# Mutating a minibinder against Vairimorpha MAD1

The target is the spindle assembly checkpoint component MAD1 from Vairimorpha, possibly a single domain of it.

Target sequence: MTSPLASITTDFENLKEYFIKYKKYITGILGYKIDLKDDKIILSSLYSFDSEDLLIFNINKENLELVNNSFASQFNNEIQIYLIKGGSVPAFLSAVTLNLFNQKTFT

Starting binder sequence: SEEEKRLKKAREETKKELEKKLDKQEKELEKKGASISKLADYAFLKEMSLILAAKHMLKAKSKEEIKQIAETVARLMREEFLDNQ

In silico complex, binder last:
């Protein structure tokens, strides 16, 4: 026999565990932890070397504009190919992921 | 019946009180400088916890049980996000 308070405590812990697992899978599938702050989308790659290595997009009306911070500046080729010429944020993010993965794996 | 009406009123009042308490915790978390990620996690679990509390309150047989459910949920949320070692 389970007390009512033990039952709600168990349900809360299960909800929390499900939520944590869901976030872990989403981050693992996409390769980025995603945060929203003000009018910015802040992306932290799973393969970045430093927790301050962030890709930041400004939300400007209907457009996403990449902030040219020091971390982003190392991806000028990917910016030209996938963001400017390709018009694709998903392709850009994938290219950055591959670049960082190669850096961590082969250095 | 009159008992069912009193319990229904207690559930709705207590749910509103719980929501206000969780909103206060959210503001406290903001004032402590929590990251956007932590605030988003709190907001999601707040909404889910209110649904969970409401489901348990439907099974409660007294106003005291309804209040205990709300107090338990508020404590669990505080422990998860605001209490530090």
């Amino acid at each position: 026999m389970t007390s009512p308070l033990a039952s709600i405590t168990t349900d809360f812990e299960n909800l929390k565990e499900y939520f944590i697992k869901y976030k872990k899978y989403i981050t693992g599938i996409l390769g980025y932890k995603i945060d929203l702050k003000d009018d910015k989308i802040i992306l932290s790659s799973l393969y970045s070397f430093d927790s301050e290595d962030l890709l930041i997009f400004n939300i400007n009306k209907e457009n996403l504009e990449l902030v040219n911070n020091s971390f982003a500046s190392q991806f000028n080729n990917e910016i030209q190919i996938y963001l400017i010429k390709g018009g694709s944020v998903p392709a850009f993010l994938s290219a950055v992921t591959l670049n960082l993965f190669n850096q961590k794996t082969f250095t | 019946s009159e008992e069912e009406k009193r319990l229904k009123k207690a559930r709705e009042e207590t749910k509103k009180e719980l929501e206000k308490k969780l909103d206060k915790q959210e503001k406290e978390l903001e004032k402590k400088g929590a990251s956007i990620s932590k605030l988003a996690d709190y907001a999601f679990l707040k909404e889910m916890s209110l649904i969970l509390a409401a489901k348990h309150m439907l099974k409660a047989k007294s106003k005291e049980e309804i209040k205990q459910i709300a107090e338990t949920v508020a404590r669990l949320m505080r422990e998860e996000f605001l209490d530090n070692q």

All structures and binding effects described here are computed predictions, not experimental measurements.

Mutant 1. The binder receives tyrosine in place of Ile36, arginine in place of Ser37, phenylalanine in place of Asp41 and isoleucine in place of Met77. Predicted affinity is about the same, so the starting design remains the parent sequence. On binder helix 2, Phe41 adds contact with target Ile20 but gives up a salt bridge to target Lys23. The tyrosine trades target Leu36 and Lys37 for Ile42, and the arginine approaches the like charge of target Lys33. Gains and losses may cancel.

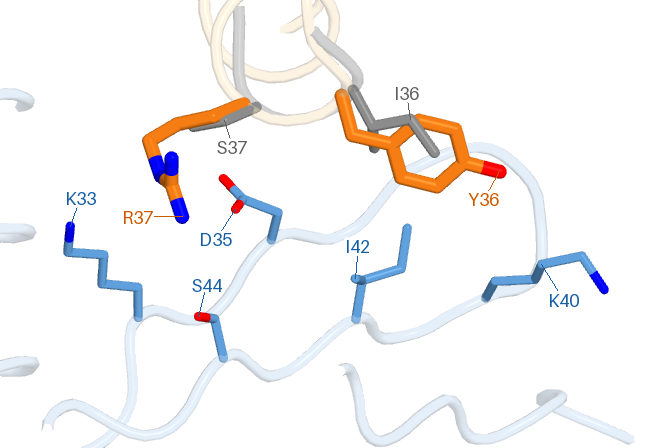
Arginine in place of Ser37 and tyrosine in place of Ile36, with the old binder laid onto the new pose: old side chains gray, new ones orange, and target Lys33, Asp35, Lys40, Ile42 and Ser44 blue. Dashes in these pictures mark polar contacts in a single prediction; the description keeps to bonds found in a majority of the models.

Mutant 2. With tyrosine in place of Glu80 on binder helix 3, predicted affinity increases greatly, and this becomes the parent sequence. The glutamate forms a salt bridge with target Lys16, whereas tyrosine keeps only the packing against it. An aromatic ring may suit the lysine's hydrocarbon stem while costing less to remove from water, though the contacts alone do not explain so large a gain.

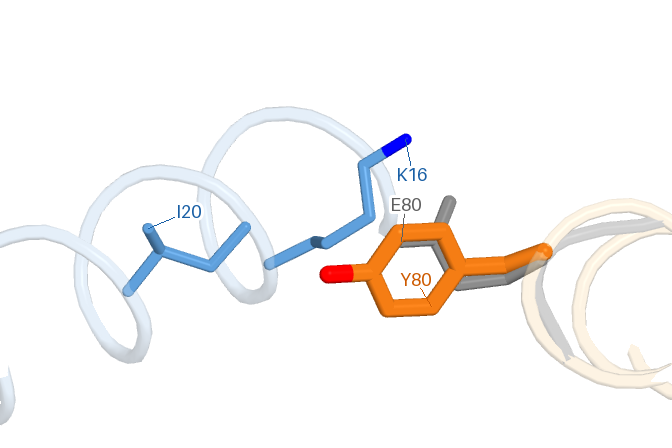
Tyrosine in place of Glu80 near target Lys16 and Ile20, with the old binder superposed on the new pose.

Mutant 3. The binder takes glutamate in place of Ala43, leucine in place of Ile69 and glutamate in place of Tyr80. It ranks far lower and is dropped. No reliable bound arrangement emerges, so the new contacts are unknown. Undoing the favorable tyrosine may contribute, as may the added charge on helix 2.

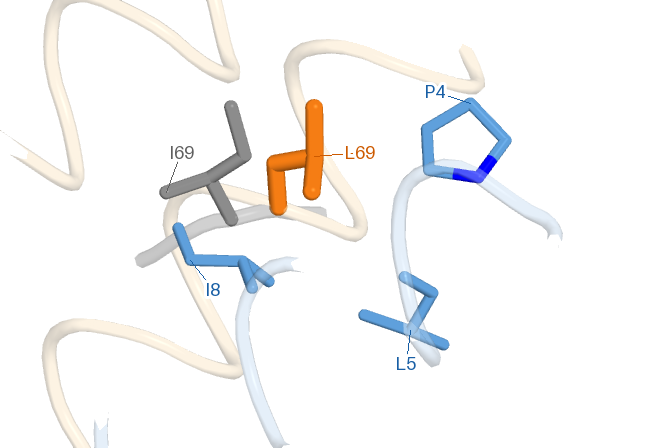
Leucine in place of Ile69, beside target Pro4, Leu5 and Ile8.

Mutant 4. The binder takes glutamine in place of Ala43, leucine in place of Ile69 and glutamate in place of Tyr80. It ranks higher and becomes the parent sequence. Where alanine has no lasting contact, glutamine lies against target Lys37 and hydrogen-bonds to target Asp38. Binder Leu69 reaches target Pro4 and Leu5 as well as Ile8. Only position 43 differs from mutant 3, so the amide is clearly preferred to the acid, probably because target Asp38 repels a carboxylate.

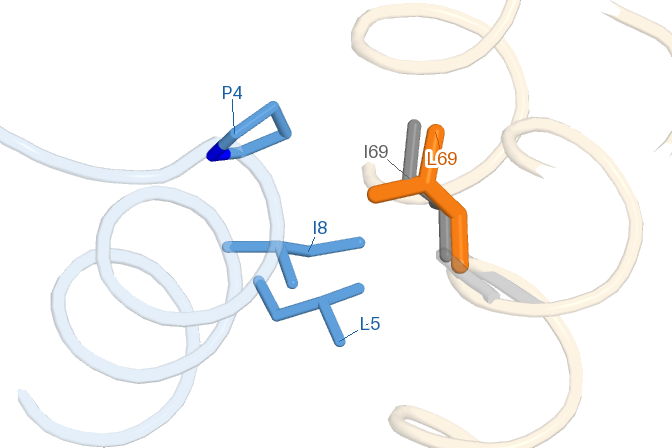
Target Pro4, Leu5 and Ile8, with leucine in place of binder Ile69.

Mutant 5. Alanine in place of Lys20, on binder helix 1, is predicted to be very harmful and is not kept. The lysine makes no consistent target contact, yet the mutant cannot be placed with confidence. The contacts do not explain this; an effect on the binder's own fold is one possibility.

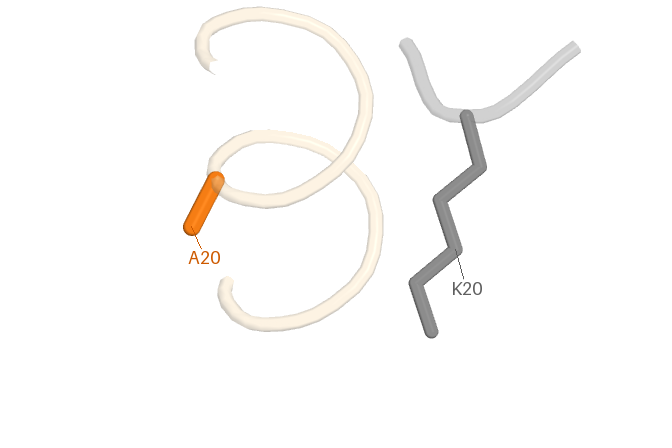
Alanine in place of Lys20, overlaid on the earlier pose, with no target residue near enough to draw.

Mutant 6. This binder has alanine in place of Gln43, phenylalanine in place of Leu45, tyrosine in place of His56 and isoleucine in place of Leu69. It is inferior by the score, and the parent sequence stays. Phenylalanine adds contact with target Phe12, and tyrosine preserves the hydrogen bond to target Asp11. However, binder position 43 releases target Lys37 and Asp38, and position 69 releases target Pro4 and Leu5. Those losses plausibly outweigh the extra aromatic packing.

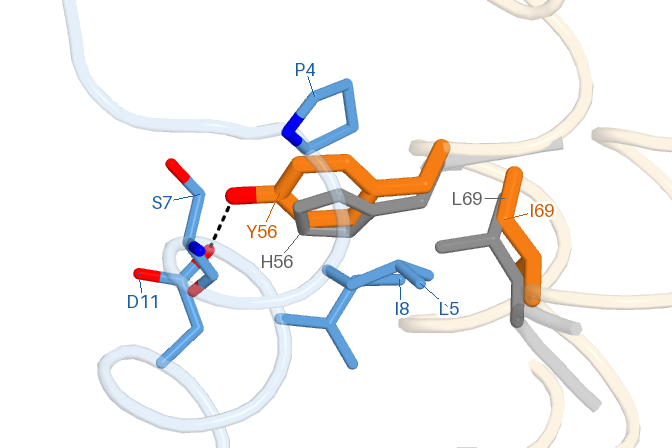
Tyrosine in place of His56 and isoleucine in place of Leu69, with target Pro4, Leu5, Ser7, Ile8 and Asp11.

Mutant 7. The binder mutations are glutamate in place of Ala40, phenylalanine in place of Leu45, isoleucine in place of His56 and serine in place of Leu69. Predicted affinity decreases sharply, and none is retained. The complex is too uncertain to read, but the old contacts suggest hazards: an acid beside target Asp35, no side-chain hydrogen bond from position 56 to target Asp11, and a small polar residue facing target Leu5 and Ile8.

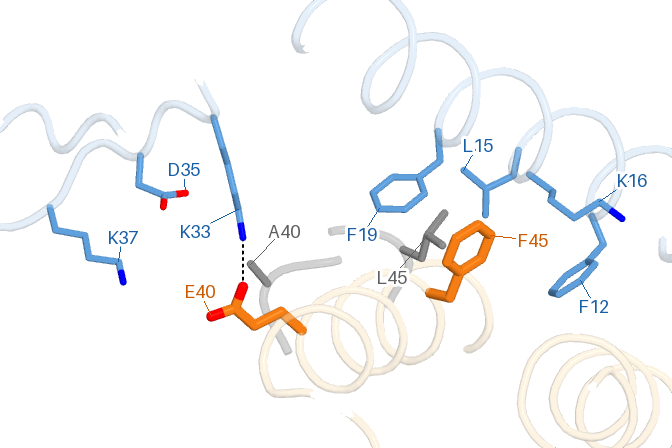
Phenylalanine in place of Leu45 and glutamate in place of Ala40, with target residues including Leu15, Phe19 and Asp35.

Mutant 8. Binder helix 2 gets alanine in place of Ile36, proline in place of Ser37 and glutamate in place of Asp41. The predicted effect is strongly negative, so the set is discarded. Alanine only grazes target Ile42, where isoleucine packs. Proline loses the serine's hydrogen bonds to target Lys33 and Asp35 and may also strain the helix. The glutamate's additional salt bridge, to target Lys33, apparently cannot compensate.

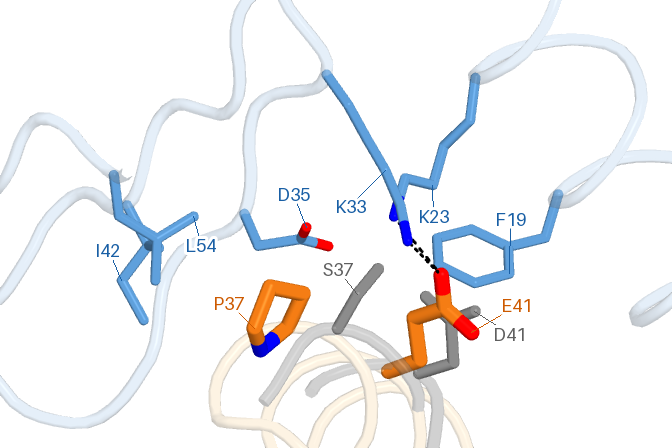
Glutamate in place of Asp41 and proline in place of Ser37, with target residues including Lys23, Lys33 and Asp35.

Mutant 9. With glycine in place of Ala70, the binder ranks far lower and is set aside. The alanine has no persistent target contact, and the mutant has no dependable docked position. Glycine makes a backbone more flexible, so it may destabilize helix 3, which presents several interface side chains.

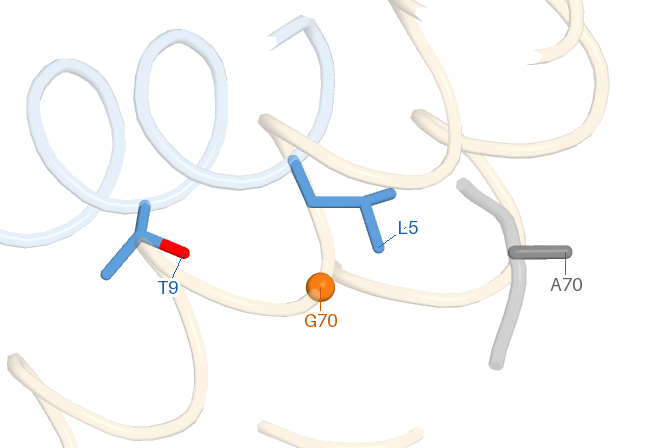
Glycine in place of Ala70, overlaid on the earlier pose, with target Leu5 and Thr9.

Mutant 10. The binder carries methionine in place of Ile36, leucine in place of Gln43 and glutamine in place of Ser49. It is far inferior by the score and is not adopted. Its placement is unresolved. Leucine cannot supply the side-chain hydrogen bond to target Asp38, and a longer residue at binder position 49 might crowd target Phe12, but neither cause is isolated.

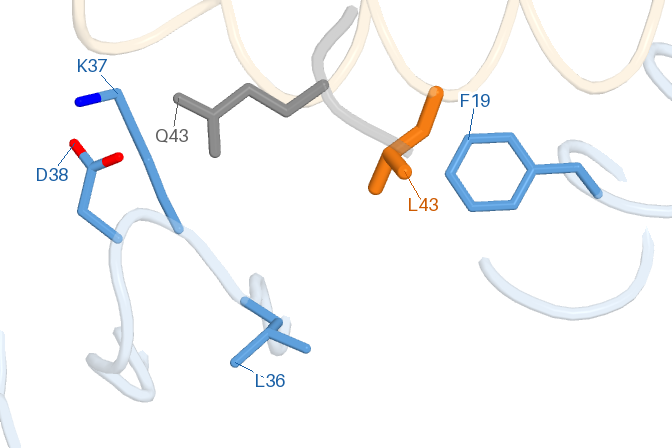
Leucine in place of Gln43, superposed on the earlier pose, with target Phe19, Leu36, Lys37 and Asp38.

Mutant 11. Glutamine in place of Leu45 joins isoleucine in place of Leu76 and serine in place of Met77 in the binder. Predicted affinity decreases greatly, leaving the parent sequence unchanged. Isoleucine maintains contact with target Thr9 and Phe12. Glutamine, however, loses the packing against target Leu15, Lys16 and Phe19, and serine no longer holds target Phe12. Polar side chains seem poorly suited to this largely nonpolar helix face.

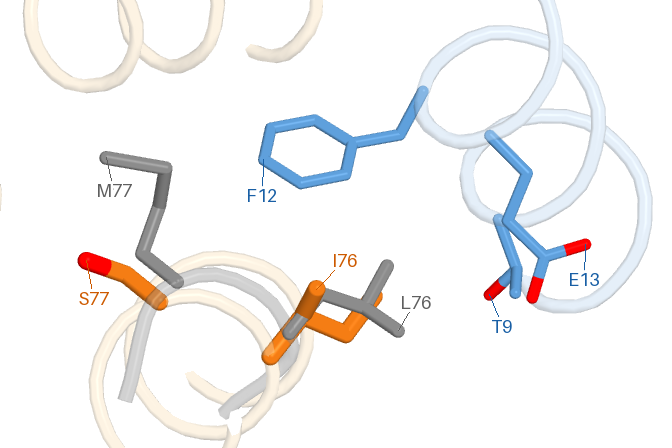
Isoleucine in place of Leu76 and serine in place of Met77, near target Thr9, Phe12 and Glu13.

Mutant 12. Binder helix 2 gets valine in place of Leu39, lysine in place of Leu50, isoleucine in place of Leu52 and glycine in place of Lys55. The predicted effect is positive, and all four enter the parent sequence. Isoleucine keeps target Ile8 and Asp11 while exchanging Phe12 for Leu15, and valine still rests on target Lys37. Neither binder position 50 nor 55 engages the target steadily. A better nonpolar fit is possible, but no single mutation can be credited. The gain comes even though binder Glu26 and Glu30 now lie near the like-charged target Asp38.

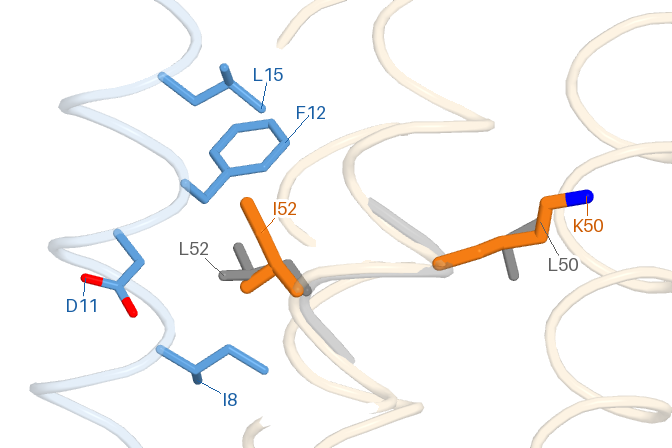
Isoleucine in place of Leu52 and lysine in place of Leu50, with target Ile8, Asp11, Phe12 and Leu15.

Mutant 13. Serine in place of Ala53, on binder helix 2, is predicted to be harmless but offers no clear gain and is not carried forward. Both residues merely brush target Ile8, which may explain why a small added hydroxyl matters little.

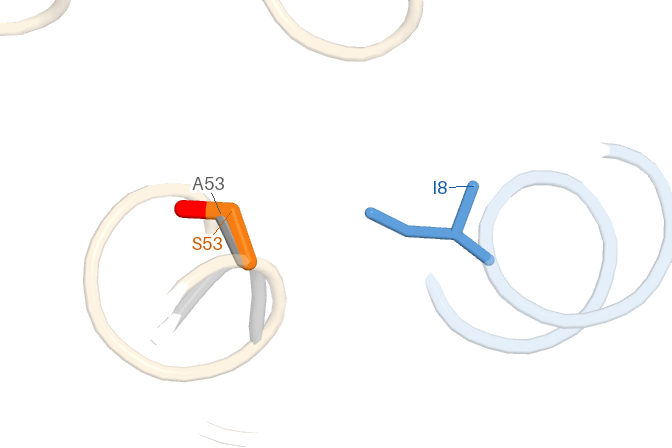
Serine in place of Ala53, beside target Ile8.

Mutant 14. This binder has serine in place of Ala40, aspartate in place of Gln43 and isoleucine in place of Leu69. It ranks far lower and is dropped. Serine gains a hydrogen bond to the backbone of target Leu36, but isoleucine loses target Leu5. Aspartate loses both the packing on target Lys37 and the hydrogen bonds to the side chain and backbone of target Asp38. As in mutant 3, an acid seems unsuited to that loop.

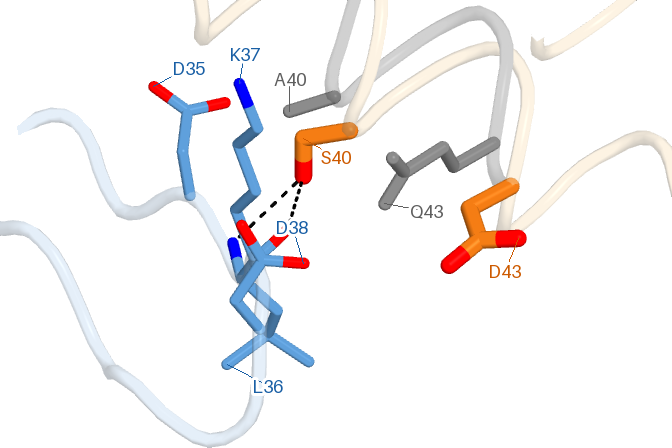
Serine in place of Ala40 and aspartate in place of Gln43, with target Asp35 through Asp38.

Mutant 15. The binder receives methionine in place of Ala40, methionine in place of Leu69 and valine in place of Leu76. The combination is predicted to be very harmful and is discarded. Without a trustworthy complex, any reason is tentative: methionine may be too bulky against target Asp35, and valine too short to cover target Thr9 and Phe12.

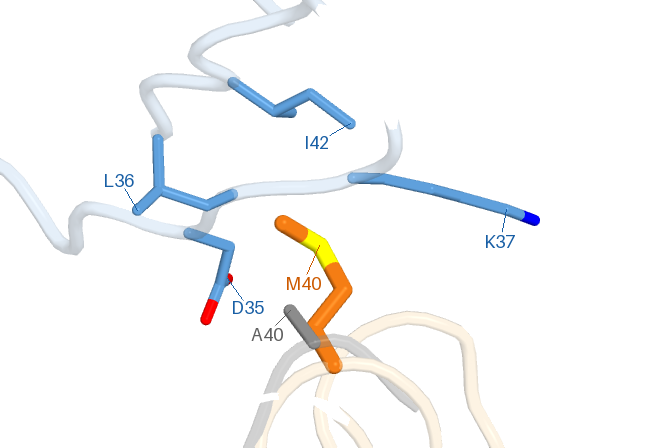
Methionine in place of Ala40, with target Asp35, Leu36, Lys37 and Ile42.

Mutant 16. With methionine in place of Gln43, aspartate in place of Leu45 and tyrosine in place of Leu69, the binder's predicted affinity decreases steeply. The parent sequence stands. The binding geometry is uncertain, but methionine lacks the amide that bonds to target Asp38, and aspartate would press a charge against target Leu15 and Phe19. Either could be costly.

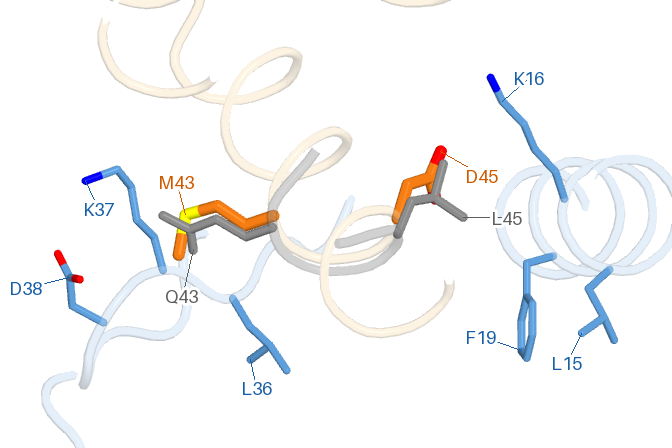
Methionine in place of Gln43 and aspartate in place of Leu45, with target residues including Leu15, Phe19 and Asp38.

Mutant 17. The binder mutations are alanine in place of Val39, asparagine in place of Gln43, isoleucine in place of Thr72 and glutamine in place of Glu80. The predicted effect is strongly negative, and none is kept. Alanine still touches target Lys37, and isoleucine adds target Leu5. The salt bridge to target Lys16 becomes a hydrogen bond, though mutant 2 suggests that bridge is dispensable. A likelier liability is asparagine, which is one methylene shorter than glutamine and loses hold of target Lys37 and Asp38.

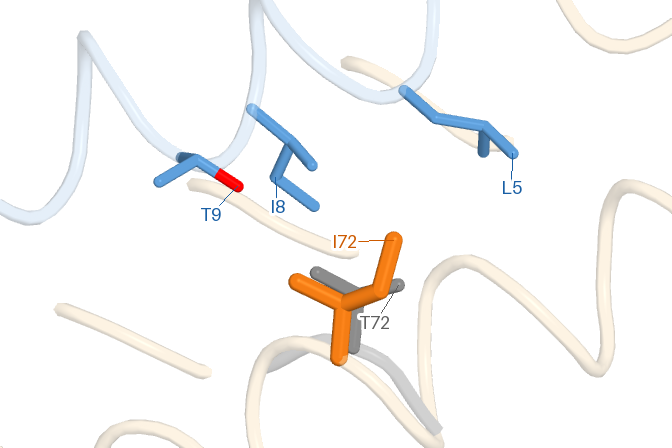
Isoleucine in place of Thr72, near target Leu5, Ile8 and Thr9.

Mutant 18. Aspartate in place of Glu65, on binder helix 3, leaves predicted affinity essentially unchanged, and the parent sequence keeps glutamate. The shorter side chain no longer rests on target Pro4, suggesting that this peripheral contact contributes little.

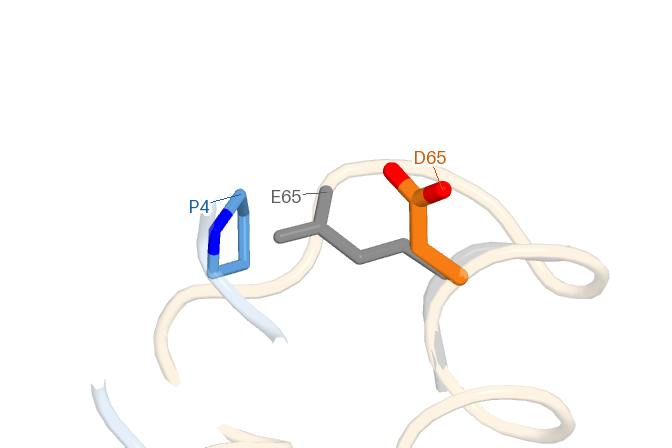
Aspartate in place of Glu65, with target Pro4.

Mutant 19. With glutamate in place of Ala40, the binder is far inferior by the score and is not adopted. Alanine sits against Asp35 on a target strand, whereas glutamate only skims target Lys33. Binder Ser37 also loses its hydrogen bond to target Asp35. Added bulk and charge repulsion probably disturb this close approach, and may contribute in mutant 7 too.

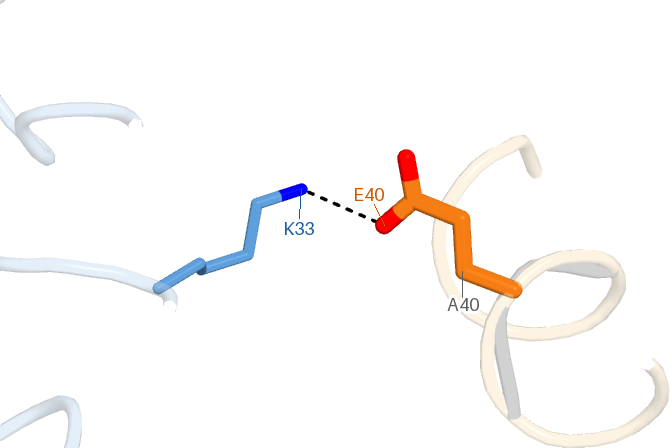
Glutamate in place of Ala40 near target Lys33, with the old binder laid onto the new pose.

The best design overall is mutant 12, which ranks far higher than the start and has a confidently predicted interface. It carries Val39, Gln43, Lys50, Ile52, Gly55 and Leu69.

Final binder sequence: SEEEKRLKKAREETKKELEKKLDKQEKELEKKGASISKVADYQFLKEMSKIIAAGHMLKAKSKEEIKQLAETVARLMREEFLDNQ

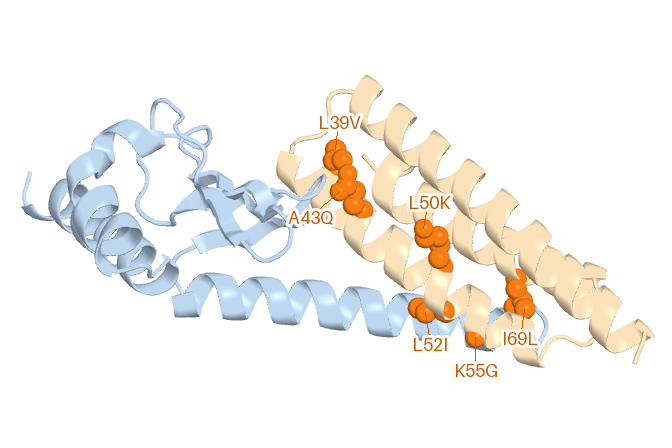
The whole final complex, with the target pale blue, the binder pale orange and side chains that differ from the start as orange spheres.

The predictions favor a binder that covers the target's helical stripe of Leu5, Ile8, Phe12, Leu15 and Phe19 with nonpolar side chains. Binder Phe44, Leu45, Met48 and Ile52 do this from helix 2, and Leu69, Val73, Leu76 and Met77 from helix 3. Polar contacts border the stripe: binder His56 pairs with target Asp11, binder Asp41 with target Lys23, and binder Ser37 with target Asp35. Against target Lys16, binder position 80 accepts glutamate, although tyrosine ranks far higher in the one direct comparison.

Along target Asp35 to Asp38, the predictions favor a small alanine at binder position 40 and the long, neutral amide of glutamine at 43. They argue against acids at either position, glycine at binder position 70 and alanine in place of binder Lys20. With less certainty, because the mutations come in groups, they also disfavor polar residues at binder positions 45, 69 and 77, and proline at 37.